# Side-chain changes in a minibinder against bacterial S-adenosylmethionine decarboxylase proenzyme

An exposed strand offers a binder backbone hydrogen bonds, but charged and polar side chains around it must give up water as the partner approaches. This site on bacterial S-adenosylmethionine decarboxylase proenzyme posed that problem, with a strand edge lying between a helix bearing basic residues and loops with scattered nonpolar groups. Every structure and binding effect described here was computed by a predictive model, and none was measured.

Target sequence: MSKNNLKPALHAVQTEQAAADEHFICKDGMRYAGMHLIIDLWGGKHLDNLALVKQALTEAVSEIGATLLNIDLHHFEPNGGISGVAVLAESHMSIHTWPEKGYAALDVFVCGDCQPQKAIPVLRRAFLPDNIQCTELKRGLVL

Starting binder sequence: MNIDYDVEFDEDDGSYRVSVPLDEVGSDDWLELLDEISPYAIGGIRMKDADPDTVVIIFHEELEQ

Co-folded model of the target and the binder:
Amino acid sequence: MSKNNLKPALHAVQTEQAAADEHFICKDGMRYAGMHLIIDLWGGKHLDNLALVKQALTEAVSEIGATLLNIDLHHFEPNGGISGVAVLAESHMSIHTWPEKGYAALDVFVCGDCQPQKAIPVLRRAFLPDNIQCTELKRGLVL
Amino acid sequence: MNIDYDVEFDEDDGSYRVSVPLDEVGSDDWLELLDEISPYAIGGIRMKDADPDTVVIIFHEELEQ
């Protein structure tokens, strides 16, 4: 058996299979409105390429299981930075790039049954970064 | 799930750290691991590339009432 069992190493409470709340996620005894990923991408390529950024966001929306309603990107002069937002039925995904620094700031906020973590491999393939850092937060957590 | 991982506790900052292979990121096994960690990580989860082949998952368990 090749994986650790986390339960003995952590102070875990008993969890029950949560029933779906009307608009909140109910999972493992917790209730929350949605999941929010804050992503920092360093050493990225193609951060000034409008078509490639649009393609990456569109693919990421599909991979996380969200529904794209609209995407609006702005391409800045002279450094070629891009700022924009994908409006989703499930909330949003946003990006701002600093091509001259190789840096991109993204956030993904989704409710429902989406899996926002699946955006990360898409972004890695699209921008070929040296390093990604991500913070994952439950929004609207009711304790 | 066939992800090999270790759980470490950092006494200096009170965090738990789980190191996994980079090539597992985005897999169903990766998502299952995140689901296993989620109930212990009420304050959130940080993830970062640690070297070319490793991602470190970092979280604090809310303890002590």

In the 65-residue starting binder, Ile45, Met47 and Asp49 of the third strand paired with the backbone of target Glu136, Cys134 and Ile132. The binder's first helix reached from target Gln117 and Lys118 to the target's N-terminal loop. Each step mutated the template, meaning the best design up to that point, and was compared with it.

## Step 1: Asn2 to Asp and Tyr5 to Lys

Predicted binding, given Asn2 to Asp and Tyr5 to Lys, stayed level, and the template was kept. Binder position 2 had no stable contact in either form. Lys5 gave up the tyrosine's packing against target Leu6, while binder Leu22 and Val25 met target Arg124 and Ile120. The tyrosine contact may have been minor, or its loss offset.

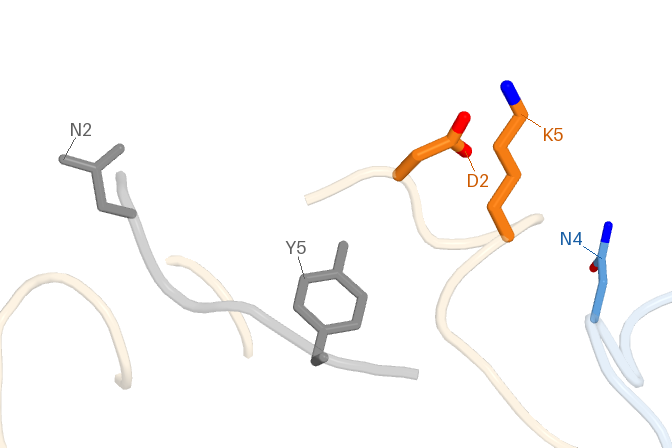
Tyr5 to Lys and Asn2 to Asp near target Asn4, with the old binder laid onto the new pose, old side chains in gray, new ones in orange and the target in blue. In every panel, a dashed line is a polar contact in that particular model; the discussion ignores those that don't recur across predictions.

## Step 2: Lys48 to Ser

With Lys48 to Ser, the modelled complex seemed far more loosely bound, and the mutation was discarded. Lys48, in the binder's pairing strand, had rested against target Gln133. The variant could not be placed reliably, so its contacts are unknown. Serine is shorter and may have supported the strand pairing less well.

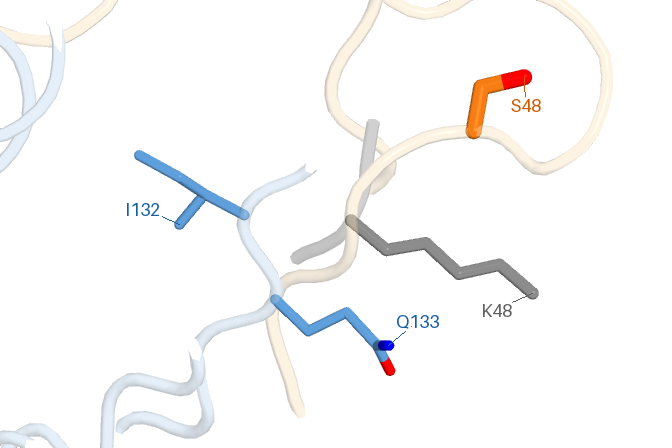
Lys48 to Ser, laid onto the earlier pose beside target Ile132 and Gln133.

## Step 3: Ala41 to Tyr and Glu61 to Arg

Ala41 to Tyr with Glu61 to Arg left a large predicted advantage to the template. In the binder's loops, Ala41 had grazed target Lys138 and Glu61 had lain against target Leu10. No dependable arrangement emerged for the variant. Either the added bulk or the reversed charge could have been responsible.

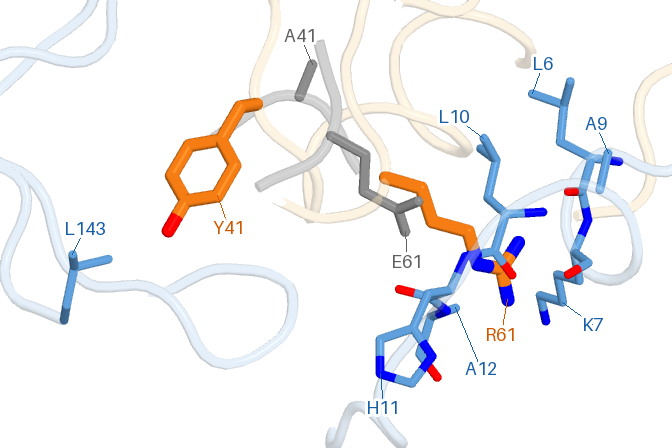
Ala41 to Tyr and Glu61 to Arg, laid onto the earlier pose near target Leu6, Leu10, His11 and Leu143.

## Step 4: Leu22 to Gly

After Leu22 to Gly, computed binding held steady, and the template stood. The binder loop lost a marginal contact with target Arg124, and binder Asp49 stopped packing against target Ile132. Binder Val25 and Leu31 gained contacts with target Ile120 and Gln115, respectively. The leucine side chain appeared dispensable.

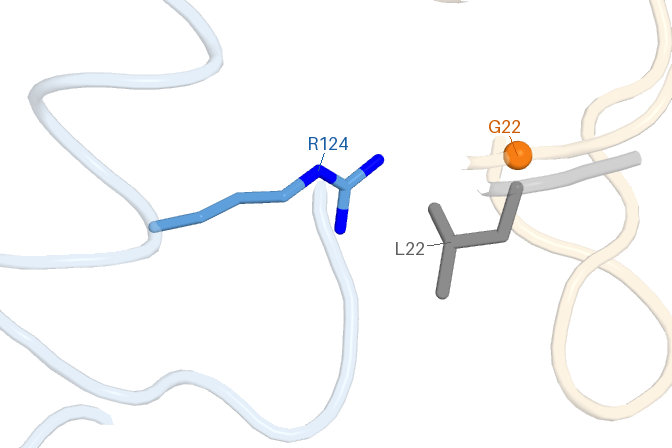
Leu22 to Gly beside target Arg124.

## Step 5: Thr54 to Ile and Glu64 to Leu

With Thr54 to Ile and Glu64 to Leu, the predicted complex seemed far more tightly bound, and both mutations entered the template. Binder position 54, in the fourth strand, made no lasting contact before or after. Near the binder's C-terminus, Leu64 settled against target Met30, whereas the glutamate had lacked a partner.

Binder Pro39 also reached target Met30, binder Ile42 met target Leu141, and binder Asp28 formed a salt bridge with target Lys118. Binder Ser38 lost a backbone hydrogen bond to target Lys138. A nonpolar cluster around the methionine plausibly explains the gain, although neither mutation was tested alone.

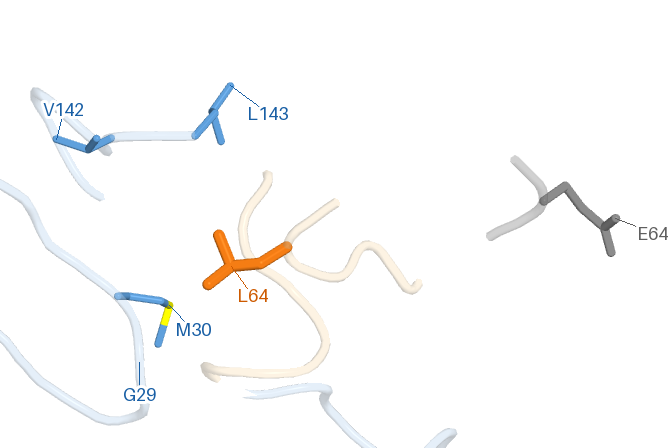
Glu64 to Leu near target Met30 and Leu143, with the old binder laid onto the new pose.

## Step 6: Gly26 to Glu and Leu34 to Asn

Gly26 to Glu with Leu34 to Asn fell far behind the template in predicted binding. Binder Gly26 had skimmed target Lys118 and Pro121, and the helical Leu34 had packed against target Gln117. The variant's position on the target was uncertain. Losing either a flexible loop glycine or a nonpolar, helix-favoring leucine may have unsettled this face.

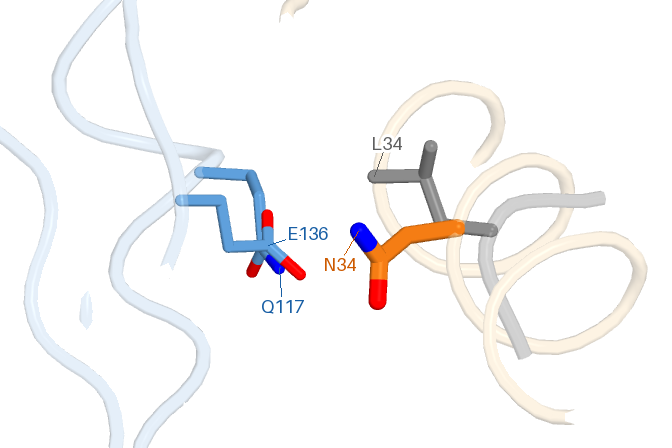
Leu34 to Asn, laid onto the earlier pose near target Gln117 and Glu136.

## Step 7: Ile42 to Phe

Expected binding dropped with Ile42 to Phe, so isoleucine stayed. The ring kept this loop's contact with target Leu141 and added target Leu143, while binder Trp30 and Met47 reached target Gln117. However, binder Pro39 and Ile45 lost their packing against target Met30 and Glu136. The larger side chain may have gained reach at its neighbors' expense.

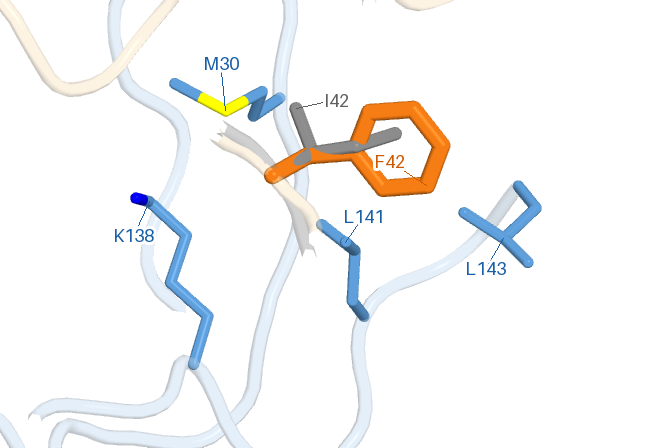
Ile42 to Phe among target Met30, Lys138, Leu141 and Leu143.

## Step 8: Glu36 to Leu and Pro39 to Gln

With Glu36 to Leu and Pro39 to Gln, the modelled complex seemed looser, and neither was kept. In the binder's first helix, position 36 lost a faint contact with target Leu6. Pro39 had touched target Val13, Asp28 and Met30, but glutamine retained only the aspartate, and the binder shifted. A polar amide probably suited this partly nonpolar patch less well, though Leu36 may have contributed.

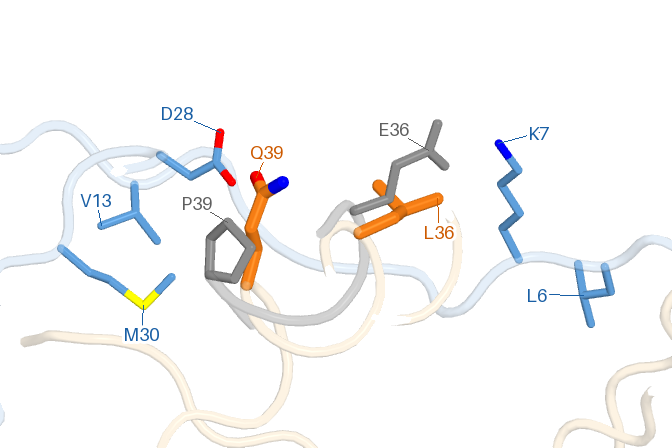
Glu36 to Leu and Pro39 to Gln near target Leu6, Val13, Asp28 and Met30.

## Step 9: Val7 to Phe and Glu61 to Asp

Against Val7 to Phe with Glu61 to Asp, the template held a large computed advantage. Binder Phe7 packed against target Leu6, which valine had only brushed. Binder Glu61 had contacted target His11 and hydrogen-bonded to its backbone, whereas the shorter aspartate lay against target Leu10. Binder Ile45 and Leu64 also lost packing with target Glu136 and Met30. These losses may have outweighed the new contacts.

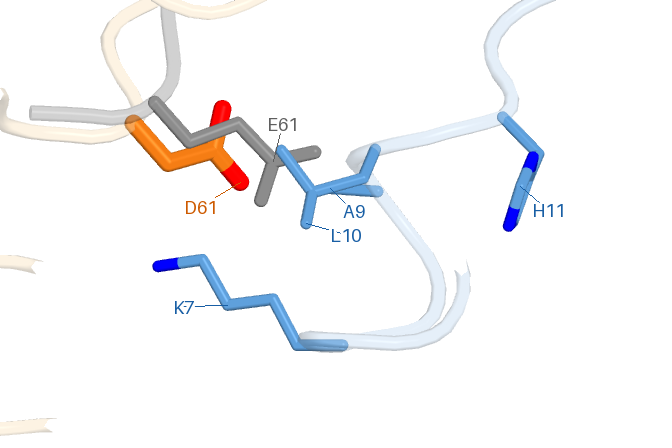
Glu61 to Asp beside target Lys7, Ala9, Leu10 and His11.

## Step 10: Asp49 to Met

Predicted binding rose with Asp49 to Met, which joined the template. The aspartate had made a salt bridge with target Arg124 and hydrogen bonds with target Asn131 and Ile132. Methionine kept only the packing against the latter two. Elsewhere, binder Trp30 hydrogen-bonded to target Gln117, binder Arg46 and Leu64 met target Thr135 and Leu143, and binder Lys48 left target Gln133. One interpretation is that the carboxylate's bonds had poorly repaid the cost of shedding its water, a cost methionine largely avoids.

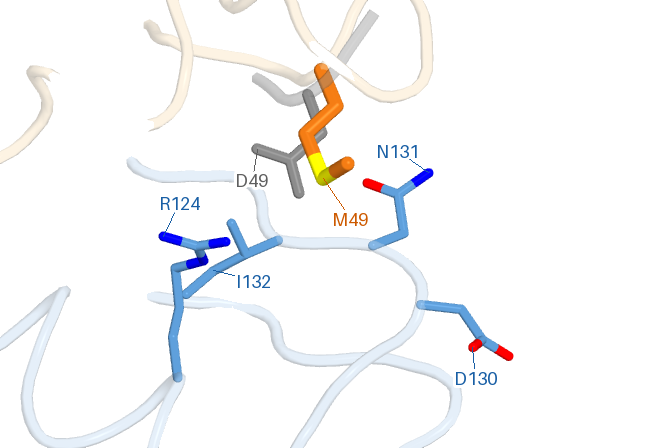
Asp49 to Met near target Arg124, Asn131 and Ile132.

## Step 11: Ser38 to Asn

With Ser38 to Asn, the computed complex seemed more loosely bound, and serine was retained. In the template, this helix residue had bonded to target Lys138 through both backbone and side chain. Asparagine hydrogen-bonded to target Asp28 and Lys138, while the backbone bond passed to binder Ala41. Packing nearby rearranged, and binder Pro39 and Leu64 parted from target Met30 and Leu143, suggesting that the larger amide disturbed the nonpolar cluster.

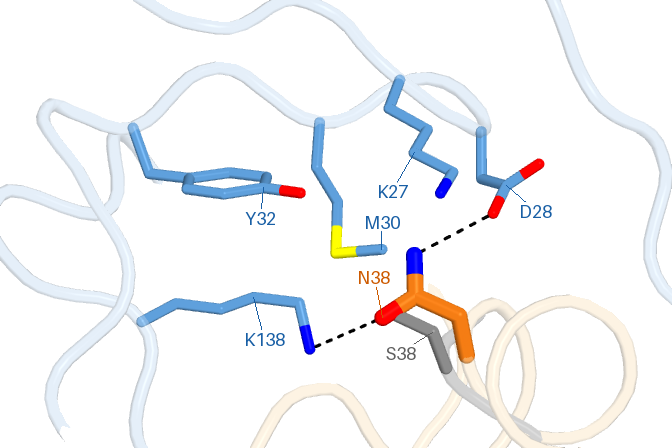
Ser38 to Asn near target Asp28, Met30 and Lys138.

## Step 12: Ile3 to Val and Leu31 to Glu

For Ile3 to Val with Leu31 to Glu, the predicted advantage went to the template. Binder position 3 had no settled contact in either form. Binder Leu31 had spanned target Gln115, Gln117 and Lys118, but glutamate touched only Gln117, and the pose moved. Despite the nearby lysine, this surface may favor a nonpolar partner, although the two mutations were not separated.

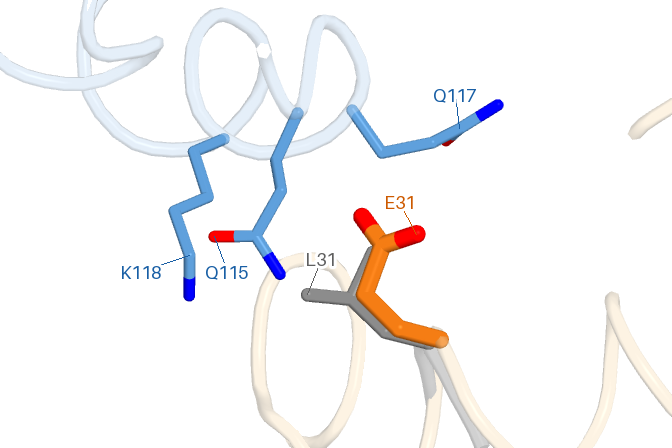
Leu31 to Glu beside target Gln115, Gln117 and Lys118.

## Step 13: Leu22 to Phe and Leu63 to Thr

Modelled binding, given Leu22 to Phe and Leu63 to Thr, stayed level, leaving the template unchanged. Binder Phe22 lay against target Arg124 as leucine had, and Thr63 lost a glancing contact with target His11. Binder Met49 gained a backbone hydrogen bond with target Ile132. As in step 4, side-chain size at binder position 22 seemed to matter little.

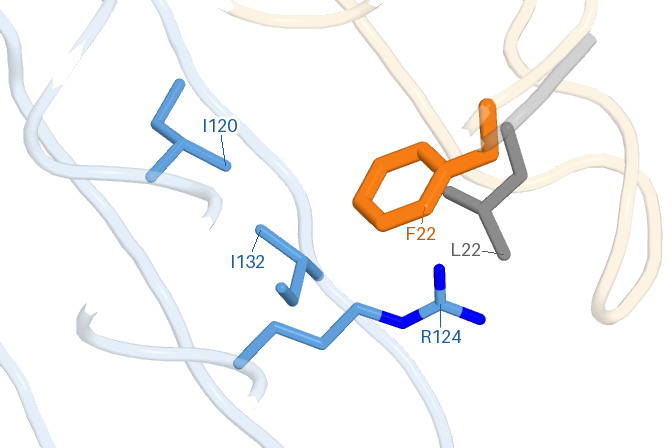
Leu22 to Phe near target Ile120, Arg124 and Ile132.

## Step 14: Arg46 to His and Ile54 to Thr

With Arg46 to His and Ile54 to Thr, the predicted complex seemed tighter, and both were carried forward. Binder Arg46 had simply leaned on target Thr135. Histidine hydrogen-bonded to target Gln133, Thr135 and the backbone of Cys134, and both it and binder Lys48 packed against that glutamine. The restored Thr54 had no persistent contact. A compact ring that donates and accepts hydrogen bonds plausibly suited this polar strand, but its effect was not isolated.

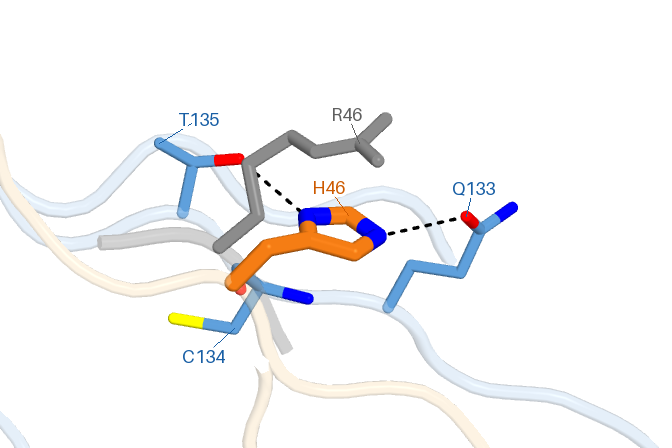
Arg46 to His beside target Gln133, Cys134 and Thr135.

## Step 15: Tyr40 to Met and Gly43 to Val

Tyr40 to Met with Gly43 to Val trailed the template by a wide margin in computed binding. Binder Tyr40 had covered target Pro8 and Leu10, whereas methionine met target Lys7. Binder Gly43 had lightly touched target Leu137, and valine paired with the backbone of target Lys138. Although neighboring residues also bonded to that lysine, binder Trp30, Pro39 and Lys48 lost contacts. Removing the ring or stiffening the loop may have impaired the wider fit.

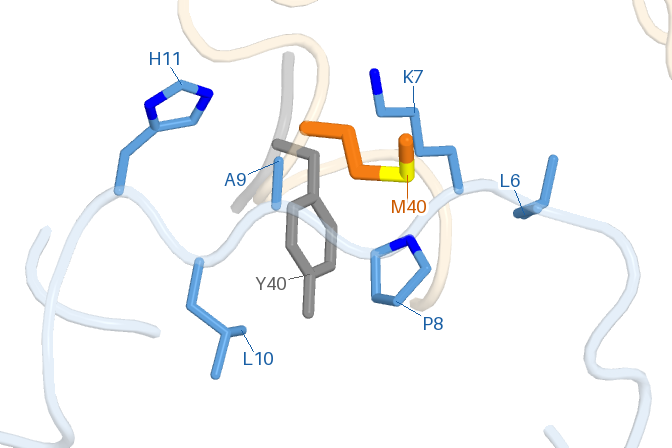
Tyr40 to Met near target Lys7, Pro8 and Leu10.

## Step 16: Asp28 to Glu

Predicted binding was essentially unchanged by binder Asp28 to Glu, and the template was kept. Both acids formed a salt bridge from the first helix to target Lys118, whose flexibility probably accommodated the extra length. New contacts with target Asn4 and Ala9 brought no evident benefit.

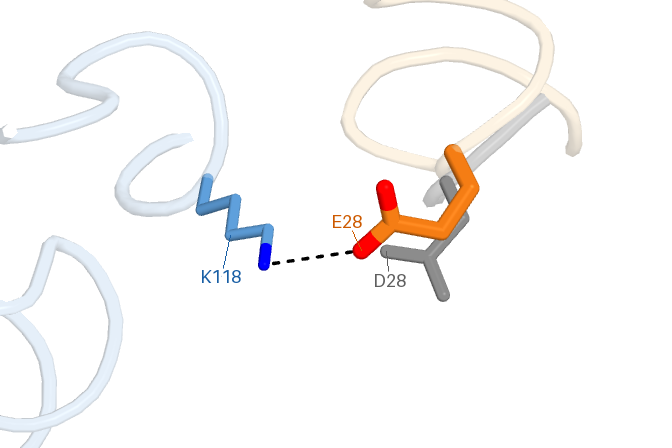
Binder Asp28 to Glu beside target Lys118.

## The final design: Arg46 to His, Asp49 to Met and Glu64 to Leu

The design from step 14 was the best overall, with a confidently modelled interface and far better predicted binding than the start.

Final binder sequence: MNIDYDVEFDEDDGSYRVSVPLDEVGSDDWLELLDEISPYAIGGIHMKMADPDTVVIIFHEELLQ

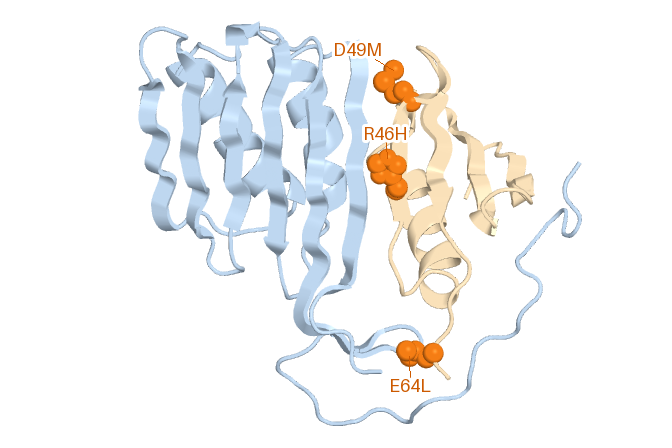
The final complex, with the target in pale blue, the binder in pale orange and side chains that differ from the start as orange spheres.

## What the predictions favored

The predictions favored a binder strand paired through Ile45 and Met47 with target Glu136 and Cys134. Its preferred side chains were a compact hydrogen-bonding histidine at 46, lysine over serine at 48, and methionine over aspartate at 49. On one flank, nonpolar binder Leu31 and Leu34 covered target Gln117, and either acid at binder position 28 served target Lys118. On the other, binder Pro39, Ile42 and Leu64 gathered around target Met30, Leu141 and Leu143, with a small Ser38 bonding to target Lys138 and an aromatic Tyr40 over target Pro8 and Leu10.

Single mutations argued against enlarging binder Ser38 to Asn or Ile42 to Phe, and against shortening Lys48 to Ser. Less certainly, paired mutations argued against polar replacements at binder positions 31, 34 and 39, bulk at 41 and 43, and replacing Tyr40 or Glu61. The preferences for His46 and Leu64 likewise rested on pairs. New contacts generally failed to improve predicted binding when the packing around target Met30 was disrupted.